Biochemist: The target is the protein component of bacterial ribonuclease P, the enzyme that trims the 5′ ends of precursor tRNAs.

Its sequence is: MLKKGLRLRKKEDFDRVFRSGKPLFFNEIGCRYLEGGSSLRLGFSFSKKHLPLAVDRNRLRRVLSEAFFQLKEEWPEHGDIIFFTVKKPKKTDMTTGRAIIRSLFEQIKKSQKAKQL

The starting binder is a nanobody: EVQLVESGGGVVQPGRSLRLSCAASGFTEDTILESWVRQAPGKGLEWIGDIDKSGKTRYNPSLKSLVTISRDDSTNTLYLQMNSLRAEDTAIYYCAKLESSPDGMTPLWGKGTLVTVSS

Predicted starting complex, target first:
Amino acid sequence: MLKKGLRLRKKEDFDRVFRSGKPLFFNEIGCRYLEGGSSLRLGFSFSKKHLPLAVDRNRLRRVLSEAFFQLKEEWPEHGDIIFFTVKKPKKTDMTTGRAIIRSLFEQIKKSQKAKQL
Amino acid sequence: EVQLVESGGGVVQPGRSLRLSCAASGFTEDTILESWVRQAPGKGLEWIGDIDKSGKTRYNPSLKSLVTISRDDSTNTLYLQMNSLRAEDTAIYYCAKLESSPDGMTPLWGKGTLVTVSS
Repeated sequence: MLKKGLRLRKKEDFDRVFRSGKPLFFNEIGCRYLEGGSSLRLGFSFSKKHLPLAVDRNRLRRVLSEAFFQLKEEWPEHGDIIFFTVKKPKKTDMTTGRAIIRSLFEQIKKSQKAKQL
Repeated sequence: EVQLVESGGGVVQPGRSLRLSCAASGFTEDTILESWVRQAPGKGLEWIGDIDKSGKTRYNPSLKSLVTISRDDSTNTLYLQMNSLRAEDTAIYYCAKLESSPDGMTPLWGKGTLVTVSS
């Protein structure tokens, strides 16, 4: 699980990221990314429609969290990121989790570099 | 329970305009943001833009000159106006609504409507 300092926790922070964050997608998973702050924070918001069982939502959260830590060299420098489901995921294994994290973080960093131009 | 239904898709010639609609079946009290997203054949999802409850819009910079998002609050209908359509705009167009849930914000997705831009 994510350490306390890396976790988005407050409802108002979640609402702000959902309202103002840029949506990015990879297969069945998306994220909203809001630039800002001095640190990186992650949140999760998986639909009960897509994953009705809590054990499946918890498994996806654990897979993405572990993939996040395995890919530390690929982290964006800062910002708030909320992961969500676009539709029911086909697989929730670590290979899929790493692919999701790598792709979404690449898109985030590409967006950051484009803004610098 | 709540279902989003897009309409207005079809075959259209390049250079023409098209307006898509999205209506919800059932009541959505906690919708805070409404969005349009598309998927061209063989490609991933692409965000087009969104509109919040105050009517403030945001657009994908690559599309902003071609699209306009609006909402009719009295009918709870979301619209996407597309102008100067090109073959590359051929895609399935989805509407999405962000809904509040006990676990946070969750987008609801429609089934999509196909737009084919063909000469």

Where does it sit?

Structural biologist: On a surface of helix, strands and loops, where the target's Phe18, Phe25 and Phe84 lie among charged residues such as Asp15, Arg19 and Arg32. All structures and binding changes here are computed, not measured. Numbering runs sequentially along each chain, without an antibody scheme.

Biochemist: The first round is G104A, in the binder's CDR3. Is it worth synthesizing for tighter binding?

Structural biologist: Probably not; predicted binding looks unchanged, so the parent stays. Gly104 only grazes the target's Ser45. The alanine variant has no reliable pose, so where its added methyl goes is unclear.

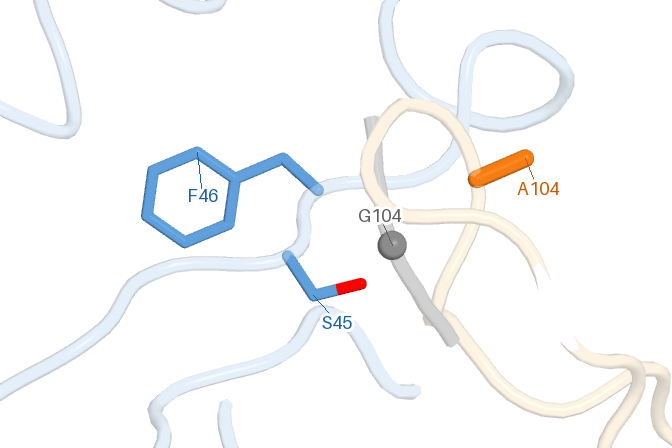
G104A laid onto the parent's pose near target Ser45 and Phe46, with the old side chain gray, the new one orange and target residues blue. Each close-up shows one of several predicted models, with close polar atoms joined by dashes; some don't hold up in repeat predictions, and the text doesn't count them.

Biochemist: If R58G were adopted in CDR2, would it be worth keeping?

Structural biologist: No, predicted binding declines. Arg58 rests against the target's Ser20 and hydrogen-bonds to the backbone of Ser20 and Gly21. The glycine variant cannot be placed confidently. Losing those bonds probably outweighs any relief from removing a positive charge near target Arg32.

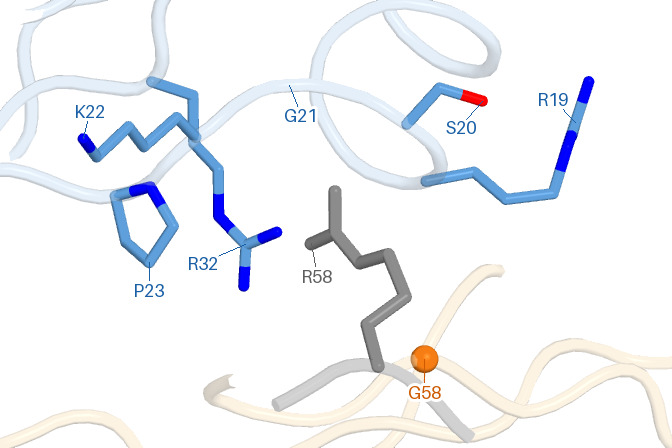
R58G with target Ser20, Gly21 and Arg32.

Biochemist: Is D103L, in CDR3, likely to reinforce the interaction?

Structural biologist: No, it is predicted to undermine it. Asp103 hardly reaches the target's Lys48, and the variant's placement is uncertain, so the contacts don't explain the decline.

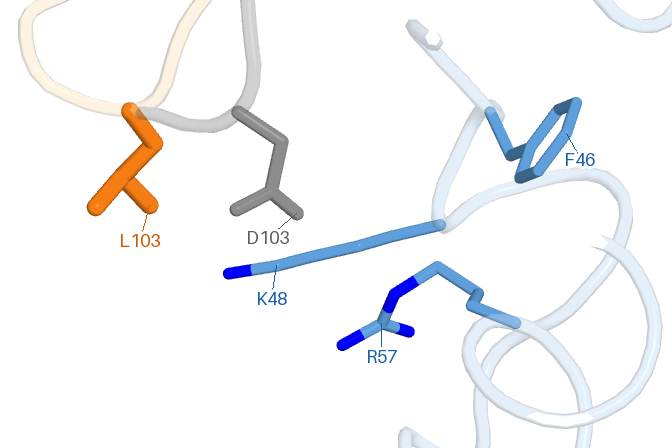
D103L laid onto the parent's pose near target Phe46, Lys48 and Arg57.

Biochemist: Does M105A+T106L improve binding, or is it a liability?

Structural biologist: It's a predicted liability. In the parent's CDR3, Met105 lies against target Asp15 and Phe18 and makes a backbone hydrogen bond to Ser45, while Thr106 meets target Ser47. One side chain shrinks and the other grows greasier, but with no dependable pose and both changed together, neither can be singled out.

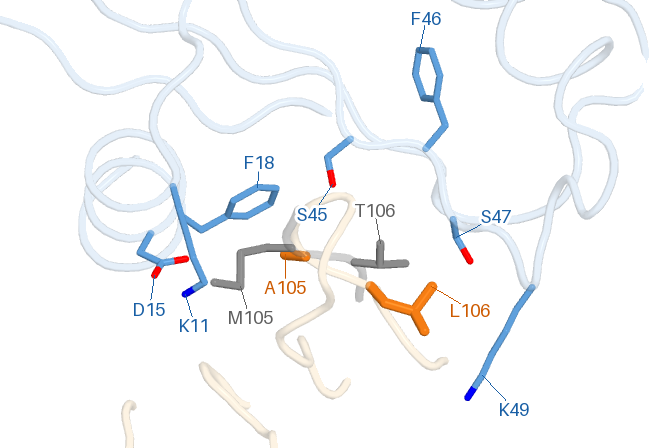
M105A+T106L with target Asp15, Phe18, Ser45 and Ser47.

Biochemist: Is M105G alone worth making?

Structural biologist: Yes, predicted binding improves, and it becomes the parent. Glycine gives up the methionine's packing but keeps the backbone bond to target Ser45. Elsewhere, binder Ile32 gains contact with target Asp15, and binder Ser35 and Gln39 gain hydrogen bonds to target Arg32 and Lys87, respectively. Binder Trp109 loses contact with target Phe25. Removing methionine may let the nanobody settle differently.

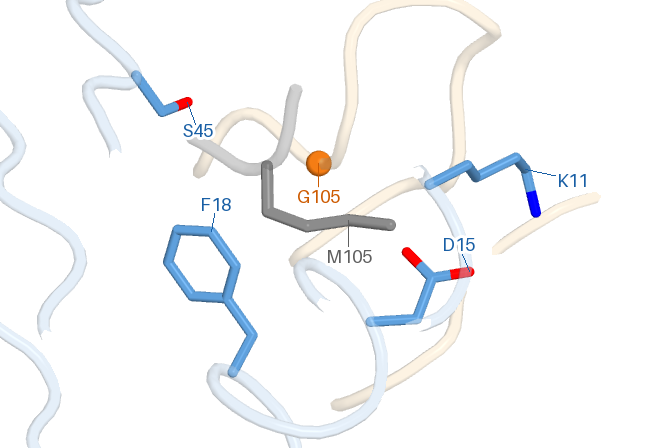
M105G with target Asp15, Phe18 and Ser45.

Biochemist: Would I32T, in CDR1, be worth keeping?

Structural biologist: No, computed binding declines sharply. Ile32 nestles against the target's Asp15 and Arg19, and the variant has no convincing pose. Even charged residues have carbon stems to pack against, and the smaller, more polar threonine may cover them poorly.

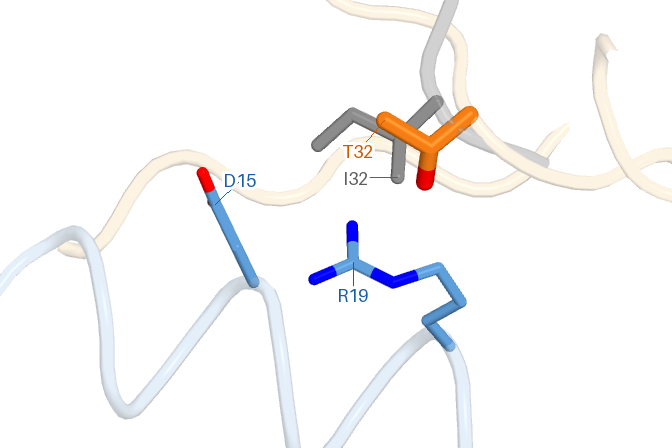
I32T with target Asp15 and Arg19.

Biochemist: Would I32L+S100G reinforce the interaction?

Structural biologist: No, it is expected to undermine it badly. Leucine changes the branching of the side chain lying against target Asp15 and Arg19. In CDR3, glycine removes the hydroxyl of Ser100, which hydrogen-bonds to target Lys11 and Asp15. Either could matter, and there is no trustworthy pose to tell them apart.

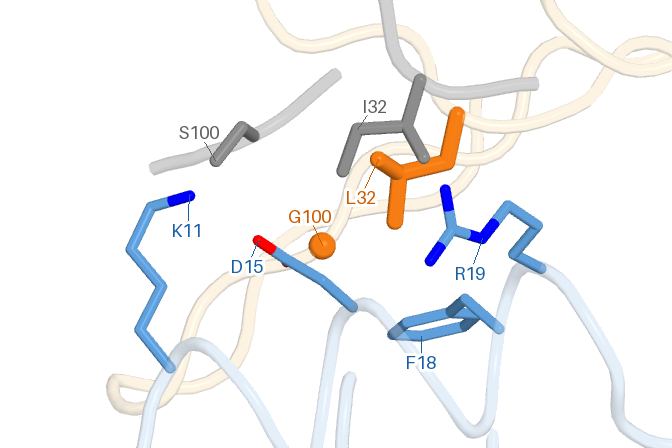
I32L+S100G with target Lys11, Asp15 and Arg19.

Biochemist: Is D52Y, in CDR2, an improvement or a liability?

Structural biologist: Neither; it's neutral in the predictions, and the parent stays. Asp52 just brushes the target's Arg19, whereas tyrosine leans on that residue and hydrogen-bonds to its backbone. Extra contacts need not bring a net gain.

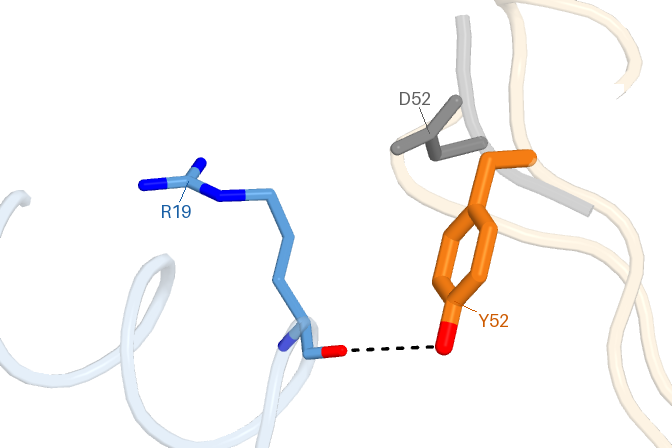
D52Y with target Arg19.

Biochemist: Is S35F, in CDR1, worth synthesizing?

Structural biologist: Yes, likely worth it: modelled binding improves, and it joins M105G in the parent. Ser35 hydrogen-bonds to the target's Arg32, while phenylalanine only skims it. The ring might fill space better, but the contacts don't account for the gain.

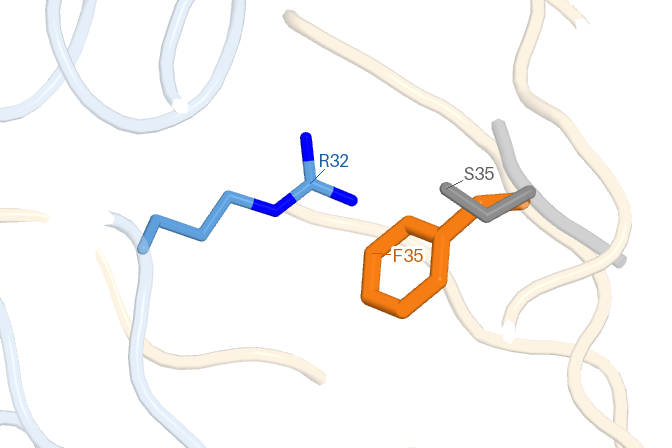
S35F with target Arg32.

Biochemist: If P107T were adopted in CDR3, would it earn its place?

Structural biologist: No, predicted binding falls steeply. Pro107 sits against the target's Phe18 in this parent, and the variant cannot be positioned reliably. Threonine's hydroxyl may be a poor match for an aromatic surface that suits a nonpolar neighbour.

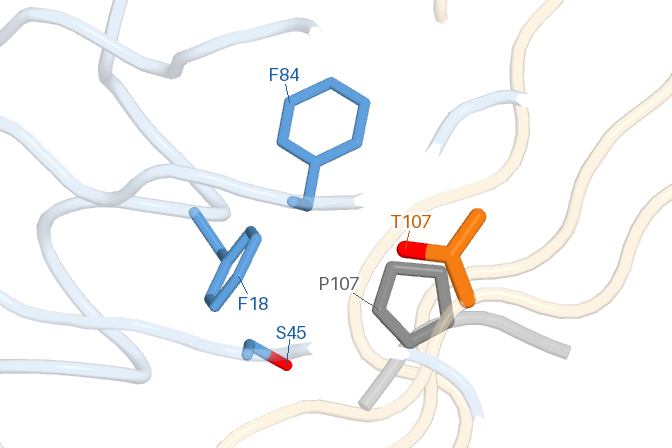
P107T with target Phe18, Ser45 and Phe84.

Biochemist: Is L33G, in CDR1, likely to strengthen the interaction?

Structural biologist: No, it is predicted to weaken it greatly. Leu33 presses against the target's Arg19, and glycine has no side chain to do so. No clear pose emerges; lost packing and a looser loop are both plausible causes.

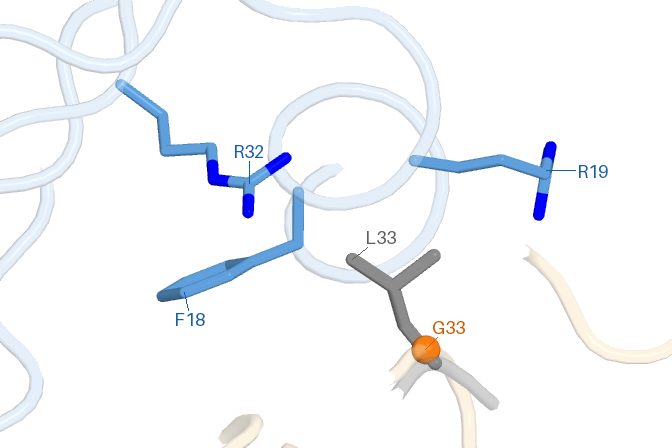
L33G with target Phe18, Arg19 and Arg32.

Biochemist: Does L98S, in CDR3, help or hurt?

Structural biologist: It's a major predicted liability. Leu98 contacts the target's Phe18, a classic pairing of aliphatic and aromatic side chains. The variant's pose is unresolved, but a small, polar serine would probably leave that ring poorly covered.

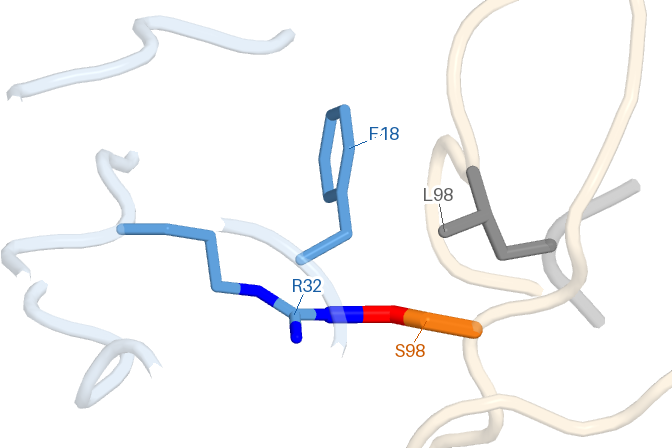
L98S with target Phe18 and Arg32.

Biochemist: Is L33K+D50N worth making for tighter binding?

Structural biologist: No, it is expected to bind far worse. Lysine puts a positive charge where Leu33 meets the target's Arg19, and asparagine removes the charge behind the salt bridge from CDR2's Asp50 to target Arg32. The variant lacks a reliable pose, and this round cannot separate the two effects.

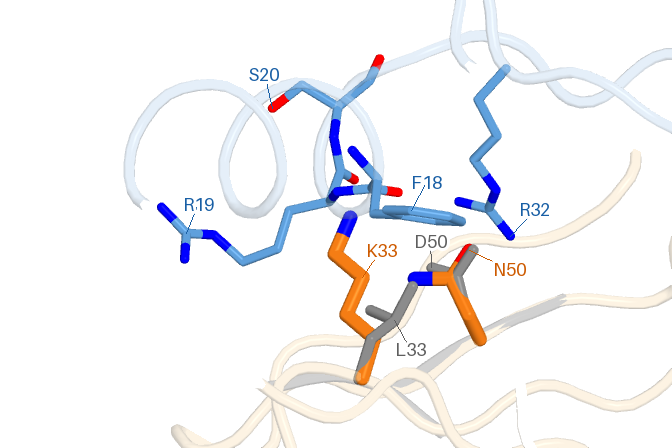
L33K+D50N laid onto the parent's pose near target Phe18, Arg19 and Arg32.

Biochemist: Would G105R+P107L be worth keeping?

Structural biologist: Yes, predicted binding improves greatly, and both enter the parent. Where Gly105 offers a backbone bond to target Ser45, Arg105 lies along the target helix at Lys11, Phe14 and Asp15. It forms a salt bridge with Asp15, despite Lys11's like charge nearby. Leu107 keeps proline's contact with target Phe18 and also reaches Phe84.

Binder Phe35 now meets target Phe18 too. Binder Ile32 loses target Arg19, and binder Ser100 and Thr106 lose their hydrogen bonds to target Lys11 and Ser45, respectively. Charge pairing and broader hydrophobic packing plausibly outweigh those losses, though neither mutation can take the credit alone.

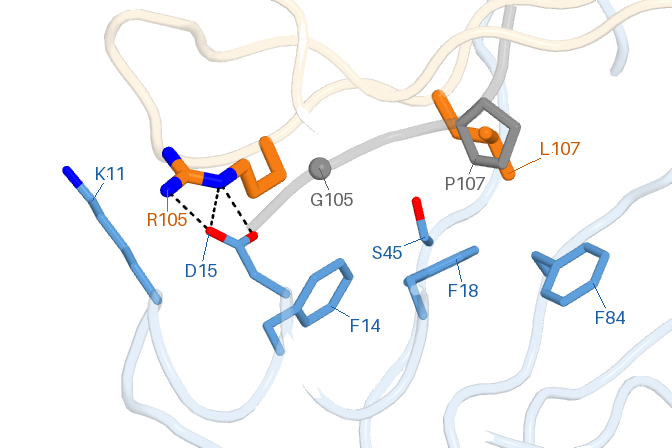
G105R+P107L with target Lys11, Phe14, Asp15, Phe18 and Phe84.

Biochemist: Is D50Q likely to reinforce the interaction?

Structural biologist: No, the predictions leave it about as is, so Asp50 stays. Glutamine trades the salt bridge with target Arg32 for hydrogen bonds to that residue and to the backbone of target Arg19. Binder Arg58 loses its bond to the backbone of target Ser20. A neutral polar partner for Arg32 apparently suffices, which hints that L33K is the larger problem in L33K+D50N, although both the amide and the parent differ.

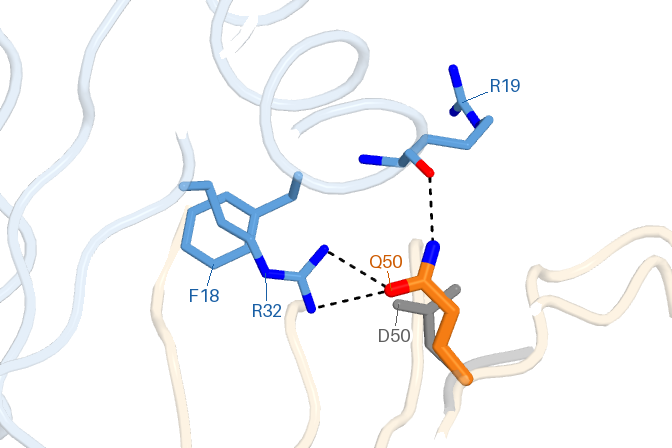
D50Q with target Phe18, Arg19 and Arg32.

Biochemist: Does R58F+L107P improve binding, or is it a liability?

Structural biologist: It's a severe liability in the predictions. The parent's Arg58 hydrogen-bonds to the target backbone at Arg19, Ser20 and Gly21; phenylalanine's ring cannot, and it finds no lasting contact. The restored Pro107 still touches target Phe18 and Phe84, as leucine does. Target Phe18 loses binder Phe35 but gains Arg105, and binder Arg105 and Thr106 gain hydrogen bonds to target Ser45. Losing Arg58 is a plausible cause, but the reversion may contribute.

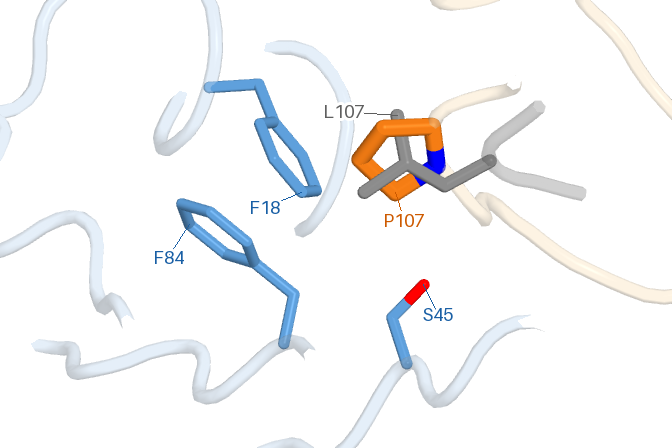
L107P with target Phe18, Ser45 and Phe84.

Biochemist: Is L98I worth synthesizing?

Structural biologist: No, it is predicted to bind much worse. Isoleucine still touches the target's Phe18, but its neighbours change: binder Leu33 and Phe35 lose that residue, binder Arg105 gains it, and binder Ile32 switches from target Asp15 to Arg19. Branching closer to the backbone may upset the fit of the whole cluster.

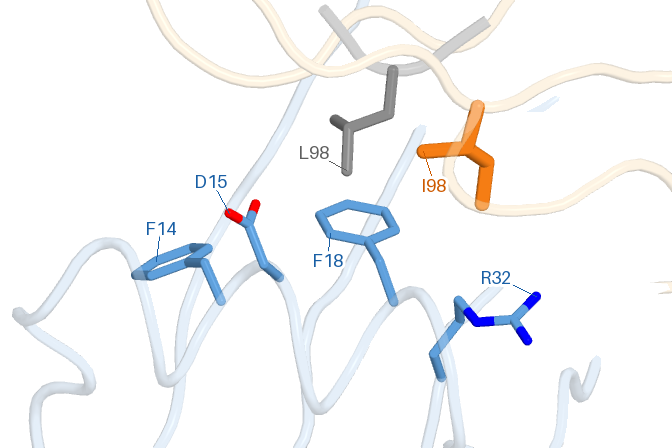
L98I with target Phe14, Asp15, Phe18 and Arg32.

Biochemist: If R58N were adopted, would it be worth keeping?

Structural biologist: No, predicted binding drops heavily, and no dependable pose emerges. Asparagine can donate hydrogen bonds, but is probably too short to replace Arg58 along the target backbone from Arg19 to Gly21. A need for both reach and donors would fit the glycine and phenylalanine results too.

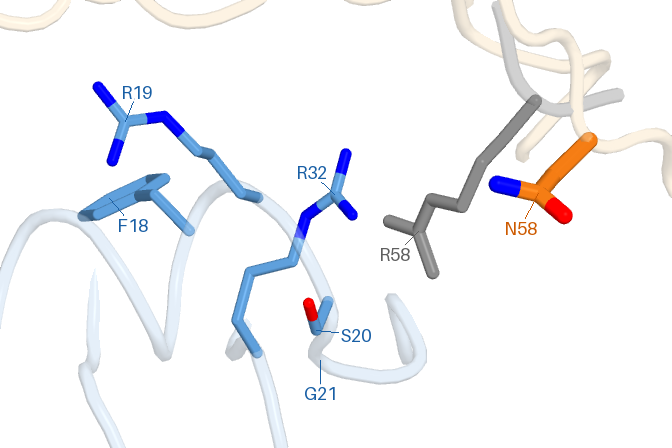
R58N with target Arg19, Ser20, Gly21 and Arg32.

Biochemist: Which design comes out best overall?

Structural biologist: The one carrying S35F+M105R+P107L, with position 105 reaching arginine by way of glycine. It is predicted to bind far better than the starting nanobody, and its interface is modelled with confidence.

Its sequence is: EVQLVESGGGVVQPGRSLRLSCAASGFTEDTILEFWVRQAPGKGLEWIGDIDKSGKTRYNPSLKSLVTISRDDSTNTLYLQMNSLRAEDTAIYYCAKLESSPDGRTLLWGKGTLVTVSS

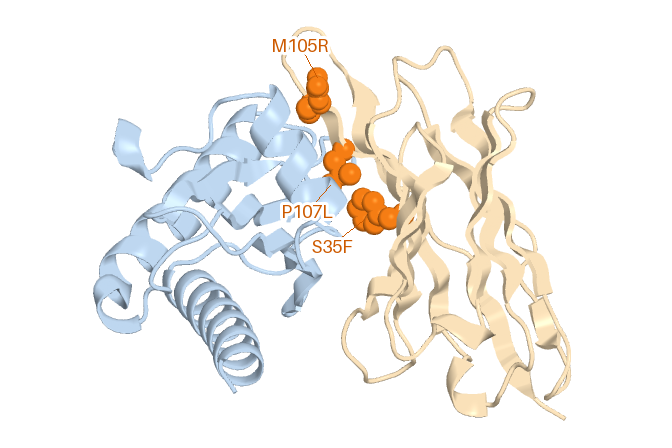
The final complex, with the target pale blue, the binder pale orange and the side chains changed by S35F+M105R+P107L as orange spheres.

Biochemist: So what does this target want from a binder?

Structural biologist: The predictions favor a closely fitted hydrophobic cluster around target Phe18, made of binder Leu33, Phe35, Leu98 and Leu107, with Ile32 alongside against target Asp15. Framework residues Val37, Leu45, Trp47 and Trp109 cover the target's Pro23, Phe25, Phe84 and Val86, though no round tests them.

Around that core, they favor Arg58 on the binder for its long reach to the target backbone, and Arg105 opposite target Asp15, at least in company with Leu107. Binder position 50 can pair with target Arg32 through either aspartate or glutamine. Alanine at 104 and tyrosine at 52 are tolerated without evident benefit.

They argue against small or polar replacements at binder positions 32, 33, 98 and 107, against replacing Arg58 with something shorter or nonpolar, and against leucine at 103. Shape appears to matter along with hydrophobicity: beside target Phe18, even changing the binder's Leu98 to isoleucine carries a large predicted cost.